# A minibinder against bacterial phosphoenolpyruvate phosphomutase

The binder covered a surface of phosphoenolpyruvate phosphomutase built around an exposed β-strand, with a helix on one side and a mix of nonpolar and polar side chains on the other.

Target sequence: MGLLAPDIGKRAAAYEAAGADMILIHSKQKAPDEVESFVRAWSGKALIVIVPTAYPEMNEERIKALGRIAIVIYGNHAIRASVTAMKDVFARILKDRGIHNVNRDIVSVEEVFRLQRMDQVKVDEERFLE

Starting binder, 71 residues: REPNIAFPTGDPELEALMNGALRLNAAGRRGSRRVRRRSIRRMARLARRTDDPDVFFLILGMIAALQRMLQ

The predicted pose of the binder on its target:
């Protein structure tokens, strides 16, 4: 089971009445059905936020077809991709007995430093006020 | 003003945990550096208590954002 409560719409409306500007709707299921049912039934003004990690079939096309979803959070895909890439690099270095092949497929040291400098610069408010 | 986010669900423990983390994040974003550091510590404790990987990484993302504000 692990389904959203049958009255999840009422709960979300209560949070909106209490001042919530956004409703982050989340299901423990591996399929998007509960989230989609909530979004289709939602008539409140609060914006909907989803985290579709567990139901990858809920892609951009499917999200747009529902409407009403303002924010989609991909909370861990970048870090997981990094682990995959690091495992691949080390496996290739071992196989190749050197770095000559992997060097062509990874960013330069200069690019890493450029990204680190961007991370150290505080993101100003204007970039996020759109 | 910063948007208030609510986390309704059918799992009362997870709802309380995540709403607690959202409240701590709001306090940390609006508050002093001392409040911000306290929010980070308390949110880290909440993250260790959940077995929901999406909630875990959401809390870590909020912590990271607060940590950047301390820089």

All structures and binding changes here were computed, not measured. Each design was compared with the template, the best binder up to that point.

## The paired strand and the helices

F7L changed a residue in the binder's strand that lay against target L24 and H26. The model indicated a much weaker interface, and the mutation was dropped. The variant could not be placed reliably. Leucine is hydrophobic too, so the size or flat face of the ring may have mattered.

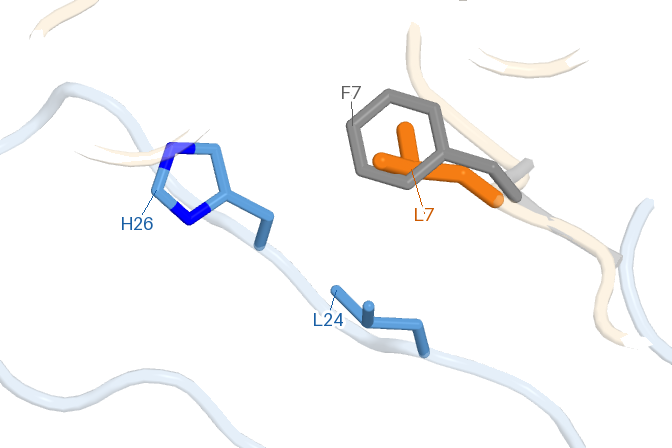
F7L beside target L24 and H26, with the old side chain gray, the new one orange and target residues blue. Throughout, dashed lines are the polar contacts of just the one model drawn; some don't hold up in repeat predictions, and the text doesn't count them.

L58R replaced a leucine in the binder's third helix that touched target V51 and I73. Compared with the template, it was predicted to reduce affinity sharply and was discarded. No dependable binding geometry emerged, plausibly because burying a charge against these nonpolar residues is costly.

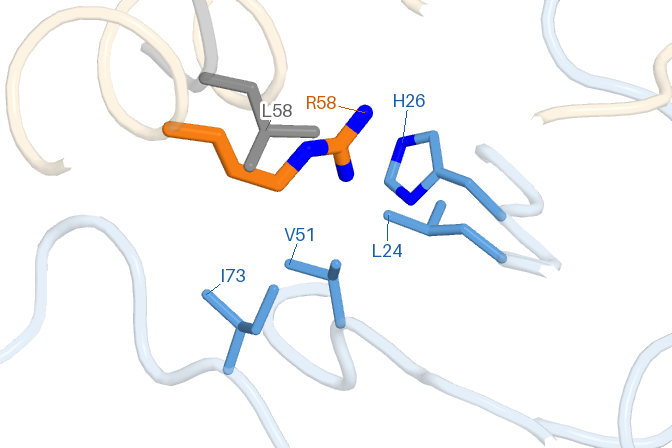
L58R with target L24, H26, V51 and I73.

R49E reversed a charge in the binder's second helix, at a position without lasting target contact. The variant was expected to bind about as tightly as the template, which was kept. Glutamate found no partner either, probably explaining the indifference.

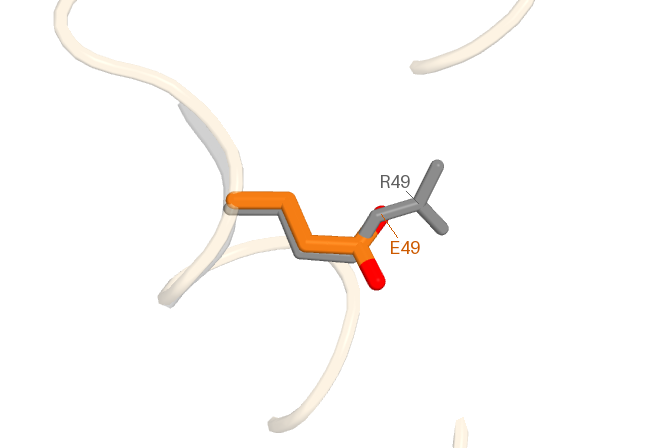
R49E, with no target residue near enough to draw.

## Around target H26 and the binder's N-terminus

D54Y replaced an aspartate in the binder's third helix that rested against target H26 and V51 and hydrogen-bonded to target T53. The modelled interaction lost much of its strength, so the template stayed. The variant's position was uncertain; a bulky ring may have crowded the site while removing the aspartate's hydrogen bond.

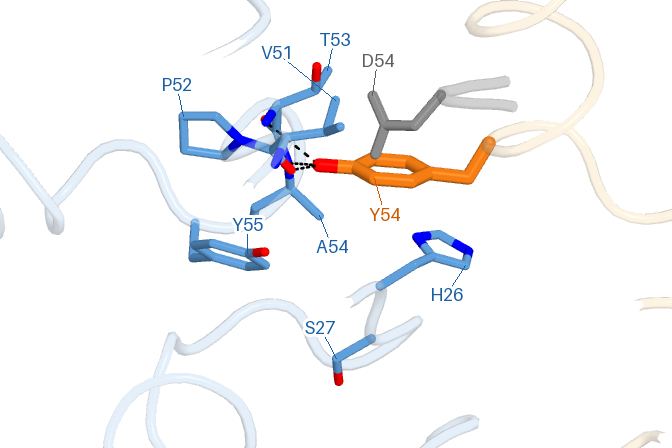
D54Y among target residues including H26, V51 and T53.

D52R altered a binder loop residue that hydrogen-bonded to target H26. In silico, affinity declined steeply, and the mutation was set aside. No trustworthy complex was obtained. Arginine is long, positive and a hydrogen-bond donor, so it probably could not stand in for a short acceptor.

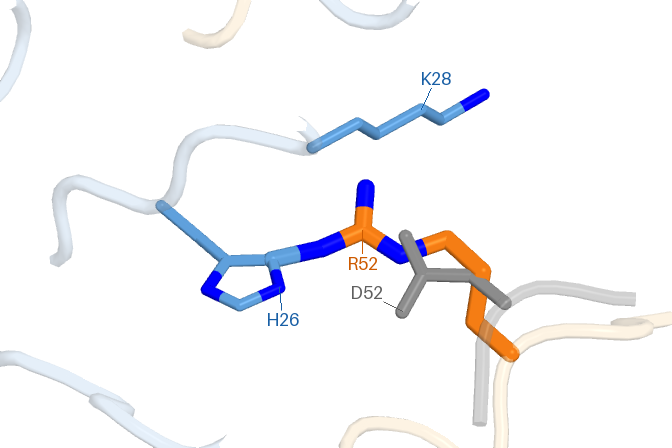
D52R near target H26 and K28.

R1M changed the binder's first residue, which had no regular partner on the target. The model left the interface about as strong as before, and the template was retained. Methionine also stayed free, and the loss of packing between binder P3 and target D21 apparently cost little.

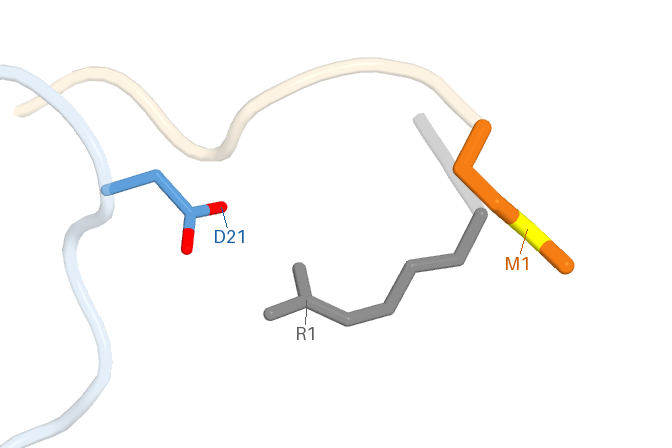
R1M near target D21.

F7Q put a polar amide in place of the binder ring that met target L24 and H26. It was predicted to reduce affinity greatly relative to the template and was dropped. As with leucine, no reliable arrangement was found, suggesting that neither a smaller hydrophobe nor a polar chain could reproduce the aromatic packing.

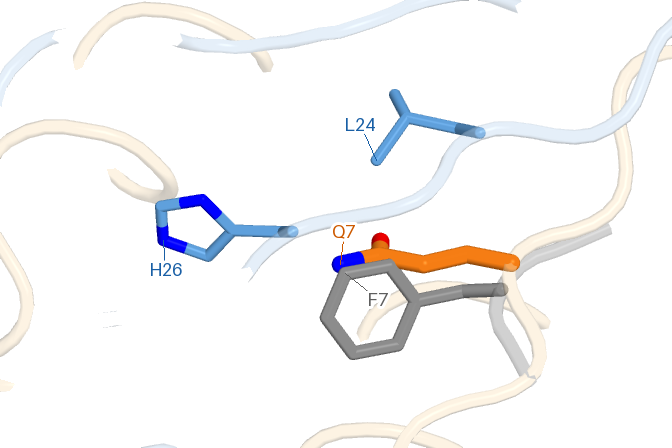
F7Q beside target L24 and H26.

## From the binder's strand to its first helix

L14Y enlarged a residue in the binder's first helix that only grazed target K28. This design was expected to bind more loosely, and the template stood. Its placement was unclear, and so faint an original contact did not explain the decline, though the ring may have been hard to accommodate.

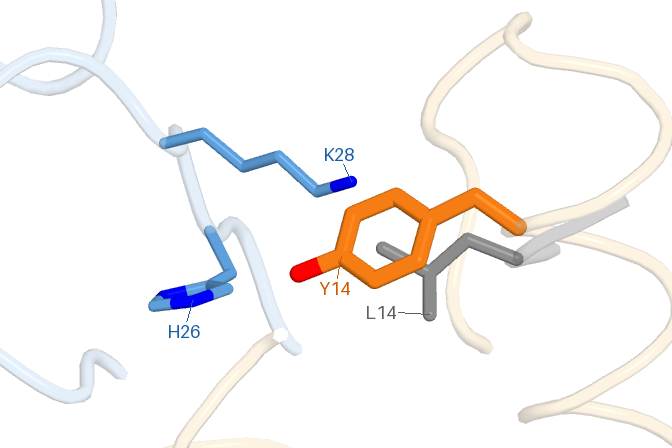
L14Y near target H26 and K28.

G10A added a methyl group to a binder loop glycine that brushed target L4 and A5. The computed interaction gained strength, and this design became the template. Alanine made only glancing contact with target I8, R11 and E34, but binder T9 gained a hydrogen bond to the backbone of target H26, and binder F57 now met target I79. Alanine restricts the backbone more than glycine does, so it may have helped by settling the loop.

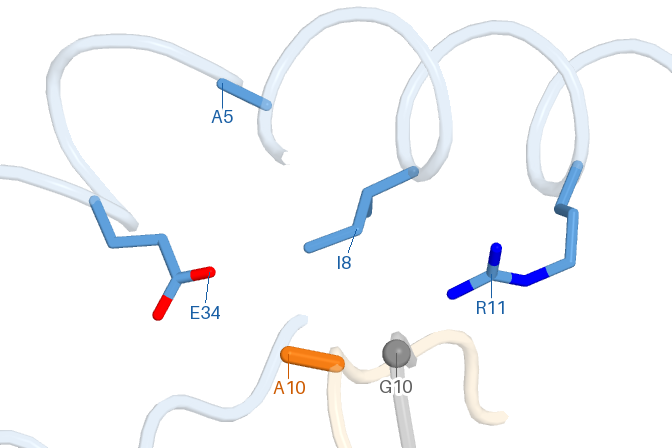
G10A with target A5, I8, R11 and E34.

P8V replaced a proline in the binder's strand that nestled among target I8, A12, Y15 and I23. In silico, affinity improved over the template, and P8V was carried forward with G10A. Valine kept those contacts, reached target I25 and formed backbone hydrogen bonds with target L24 and H26. Proline lacks a backbone NH, whereas valine has one and favors β-structure, so longer strand pairing was the likely benefit.

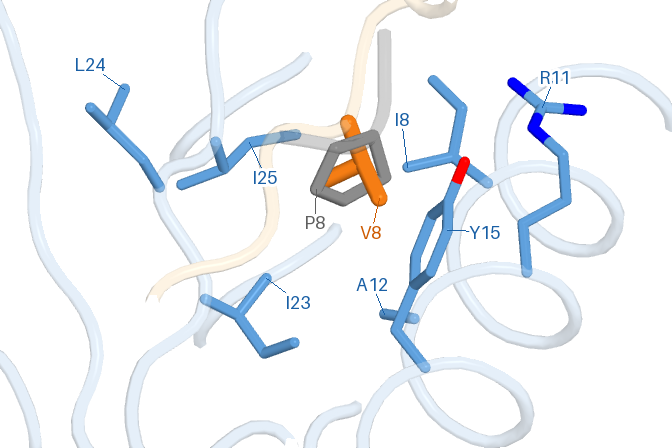
P8V among target residues including I8, Y15, I23, L24 and I25.

L14M exchanged the binder leucine that now lightly touched target H26 and K28. The model rated the interface essentially unchanged, and the mutation was not adopted. Methionine lay against target K28 without evident benefit; its flexibility may explain why it was tolerated where tyrosine had not been.

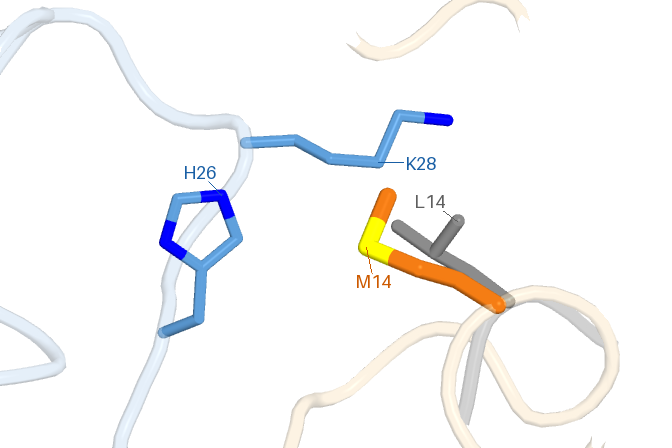
L14M near target H26 and K28.

D11G removed a binder loop side chain that leaned on target K28 and formed a salt bridge with it. It was predicted to reduce affinity severely, leaving the template in place. Glycine held no persistent contact. Binder N19 gained packing with target Y15, but binder D54 lost its packing with target H26 and V51, as did binder L58 with target I73. Losing the charge pair, perhaps along with loop stiffness, seemed to unsettle the third helix too.

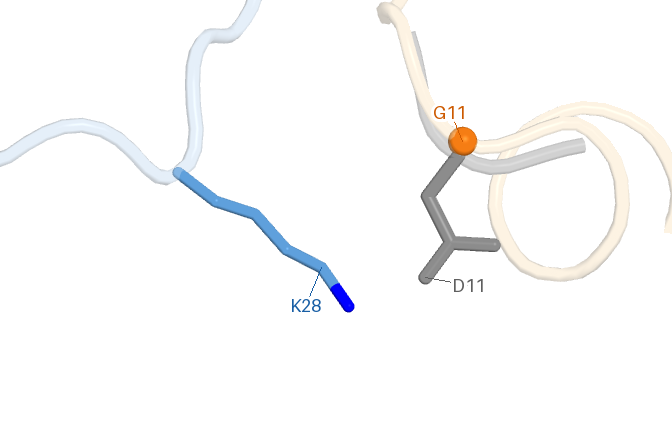
D11G beside target K28.

## Along the target strand to H26 and K28

I5M changed a binder strand residue that sat against target M22. The variant was expected to bind much like the template and was not kept. Methionine touched both target M22 and L24, but the extra reach may have been offset by giving up isoleucine's preference for strands.

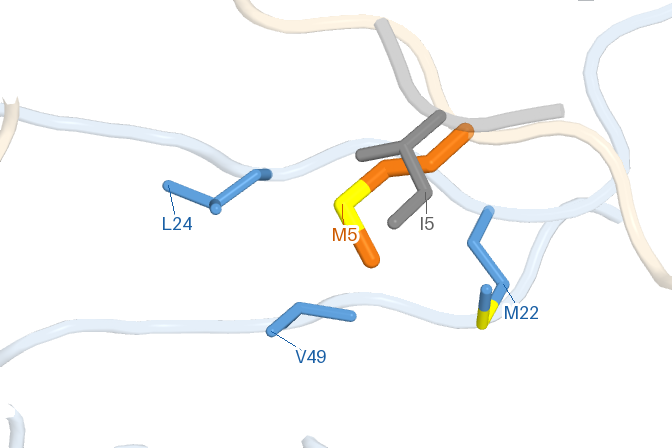
I5M with target M22, L24 and V49.

D54M replaced the binder aspartate that, in this template, hydrogen-bonded to target H26 and T53 and packed against target H26 and V51. The modelled interaction lost strength, and the mutation was rejected. Methionine preserved the packing but not the hydrogen bonds, while binder R1 gained a salt bridge to target D21. Together with D54Y, this suggested that the site needed a small hydrogen-bond acceptor more than bulk.

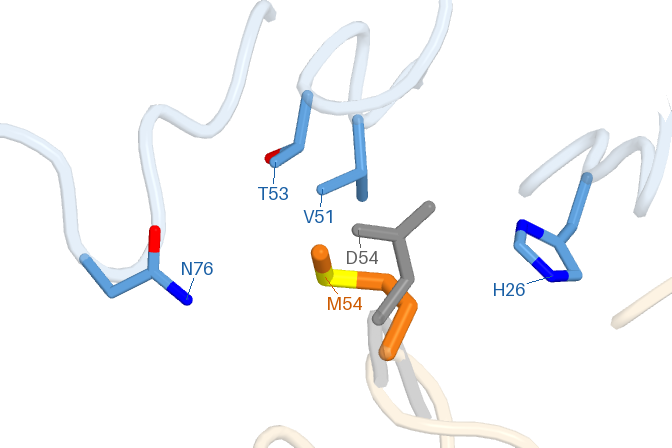
D54M with target H26, V51, T53 and N76.

D11Y substituted an aromatic ring for the binder aspartate paired with target K28. In silico, affinity fell far below that of the template, which was retained. Tyrosine lay against target H26 and K28 without a salt bridge. Binder A10 gained a backbone hydrogen bond to target H26 and contact with target K28, and binder N19 packed against target Y15. However, binder F7 lost its packing with target H26, binder T9 its bond to that residue's backbone, and binder L58 its contact with target I73. Since glycine also fared badly, the missing negative charge was the likeliest shared cause.

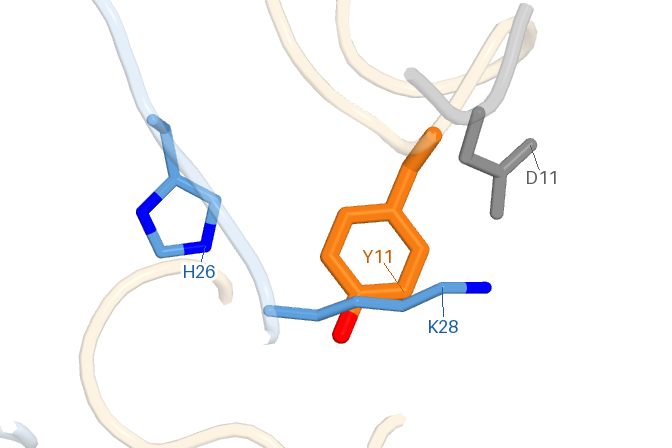
D11Y beside target H26 and K28.

## The N-terminal loop and the first two helices

N4Y changed a binder loop residue whose backbone hydrogen-bonded to target D21 and M22. According to the model, interface strength held about level, and the template stayed. Tyrosine kept those bonds and added contact with target G19 and A20, while binder V8 lost touch with target I25. The position probably worked mainly through its backbone.

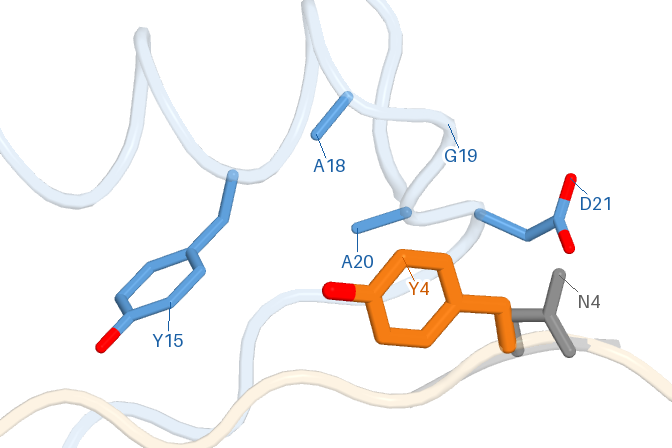
N4Y near target residues including G19, A20 and D21.

M43L altered a residue in the binder's second helix that did not consistently reach the target. It was predicted to preserve the template's affinity and was not carried forward. Leucine made no lasting contact either, and the conservative swap presumably left the fold undisturbed.

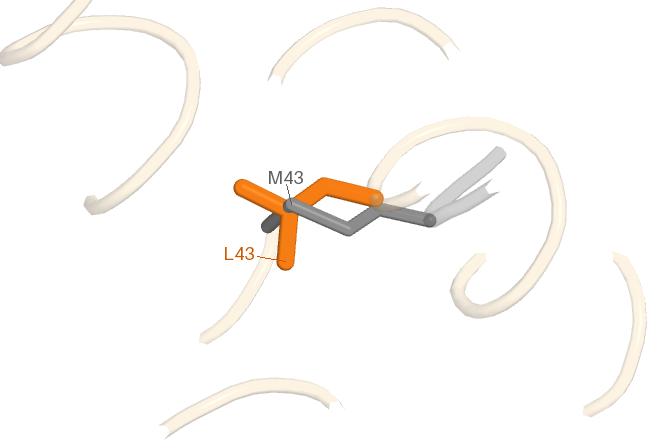
M43L, with no target residue close enough to show.

G20E placed an acidic side chain in the binder's first helix, where glycine had no stable target contact. The design was expected to bind about as well as the template, which remained unchanged. Glutamate likewise engaged nothing on the target, the likely reason it made little difference.

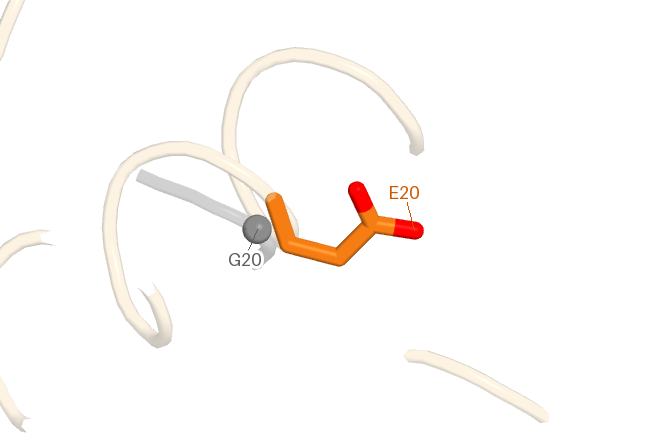
G20E, with no target residue within drawing range.

## The whole interface

The best design combined G10A+P8V. It was predicted to bind far better than the starting binder, and its interface was modelled with confidence.

Final sequence: REPNIAFVTADPELEALMNGALRLNAAGRRGSRRVRRRSIRRMARLARRTDDPDVFFLILGMIAALQRMLQ

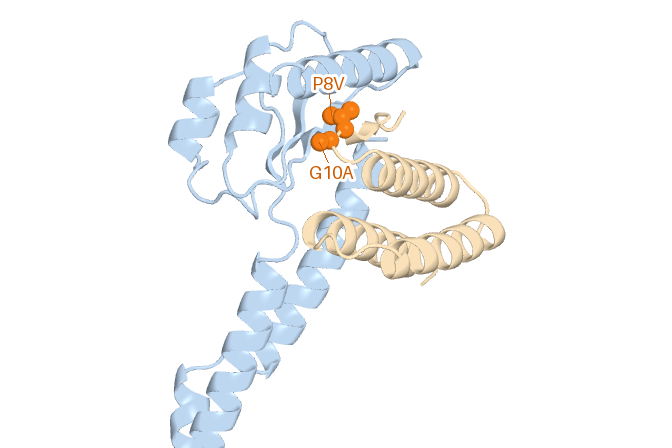
The final complex, with the target pale blue, the binder pale orange and the side chains changed by G10A+P8V as orange spheres.

The predictions favored a binder that paired its backbone with the target from D21 to H26, using binder positions 4, 6 and 8. Valine suited binder position 8, where it could both join the sheet and pack toward the target helix, and alanine was preferred to glycine at binder position 10. Nonpolar packing called for the aromatic binder F7 over target L24 and H26, and the aliphatic binder L58 against target I73.

The favored polar anchors were short and acidic: binder D11 for target K28, binder D52 for target H26, and binder D54 for target H26 and T53. Binder E15 and N19 also bonded to the target helix, but were never varied.

On the binder, the predictions argued against replacing those aspartates, removing the ring at 7, adding a positive charge at 58 or putting tyrosine at 14. The substitutions tried at binder positions 1, 4, 5, 20, 43 and 49 were tolerated without gain. Added packing did not make up for a lost salt bridge, nor retained packing for lost hydrogen bonds.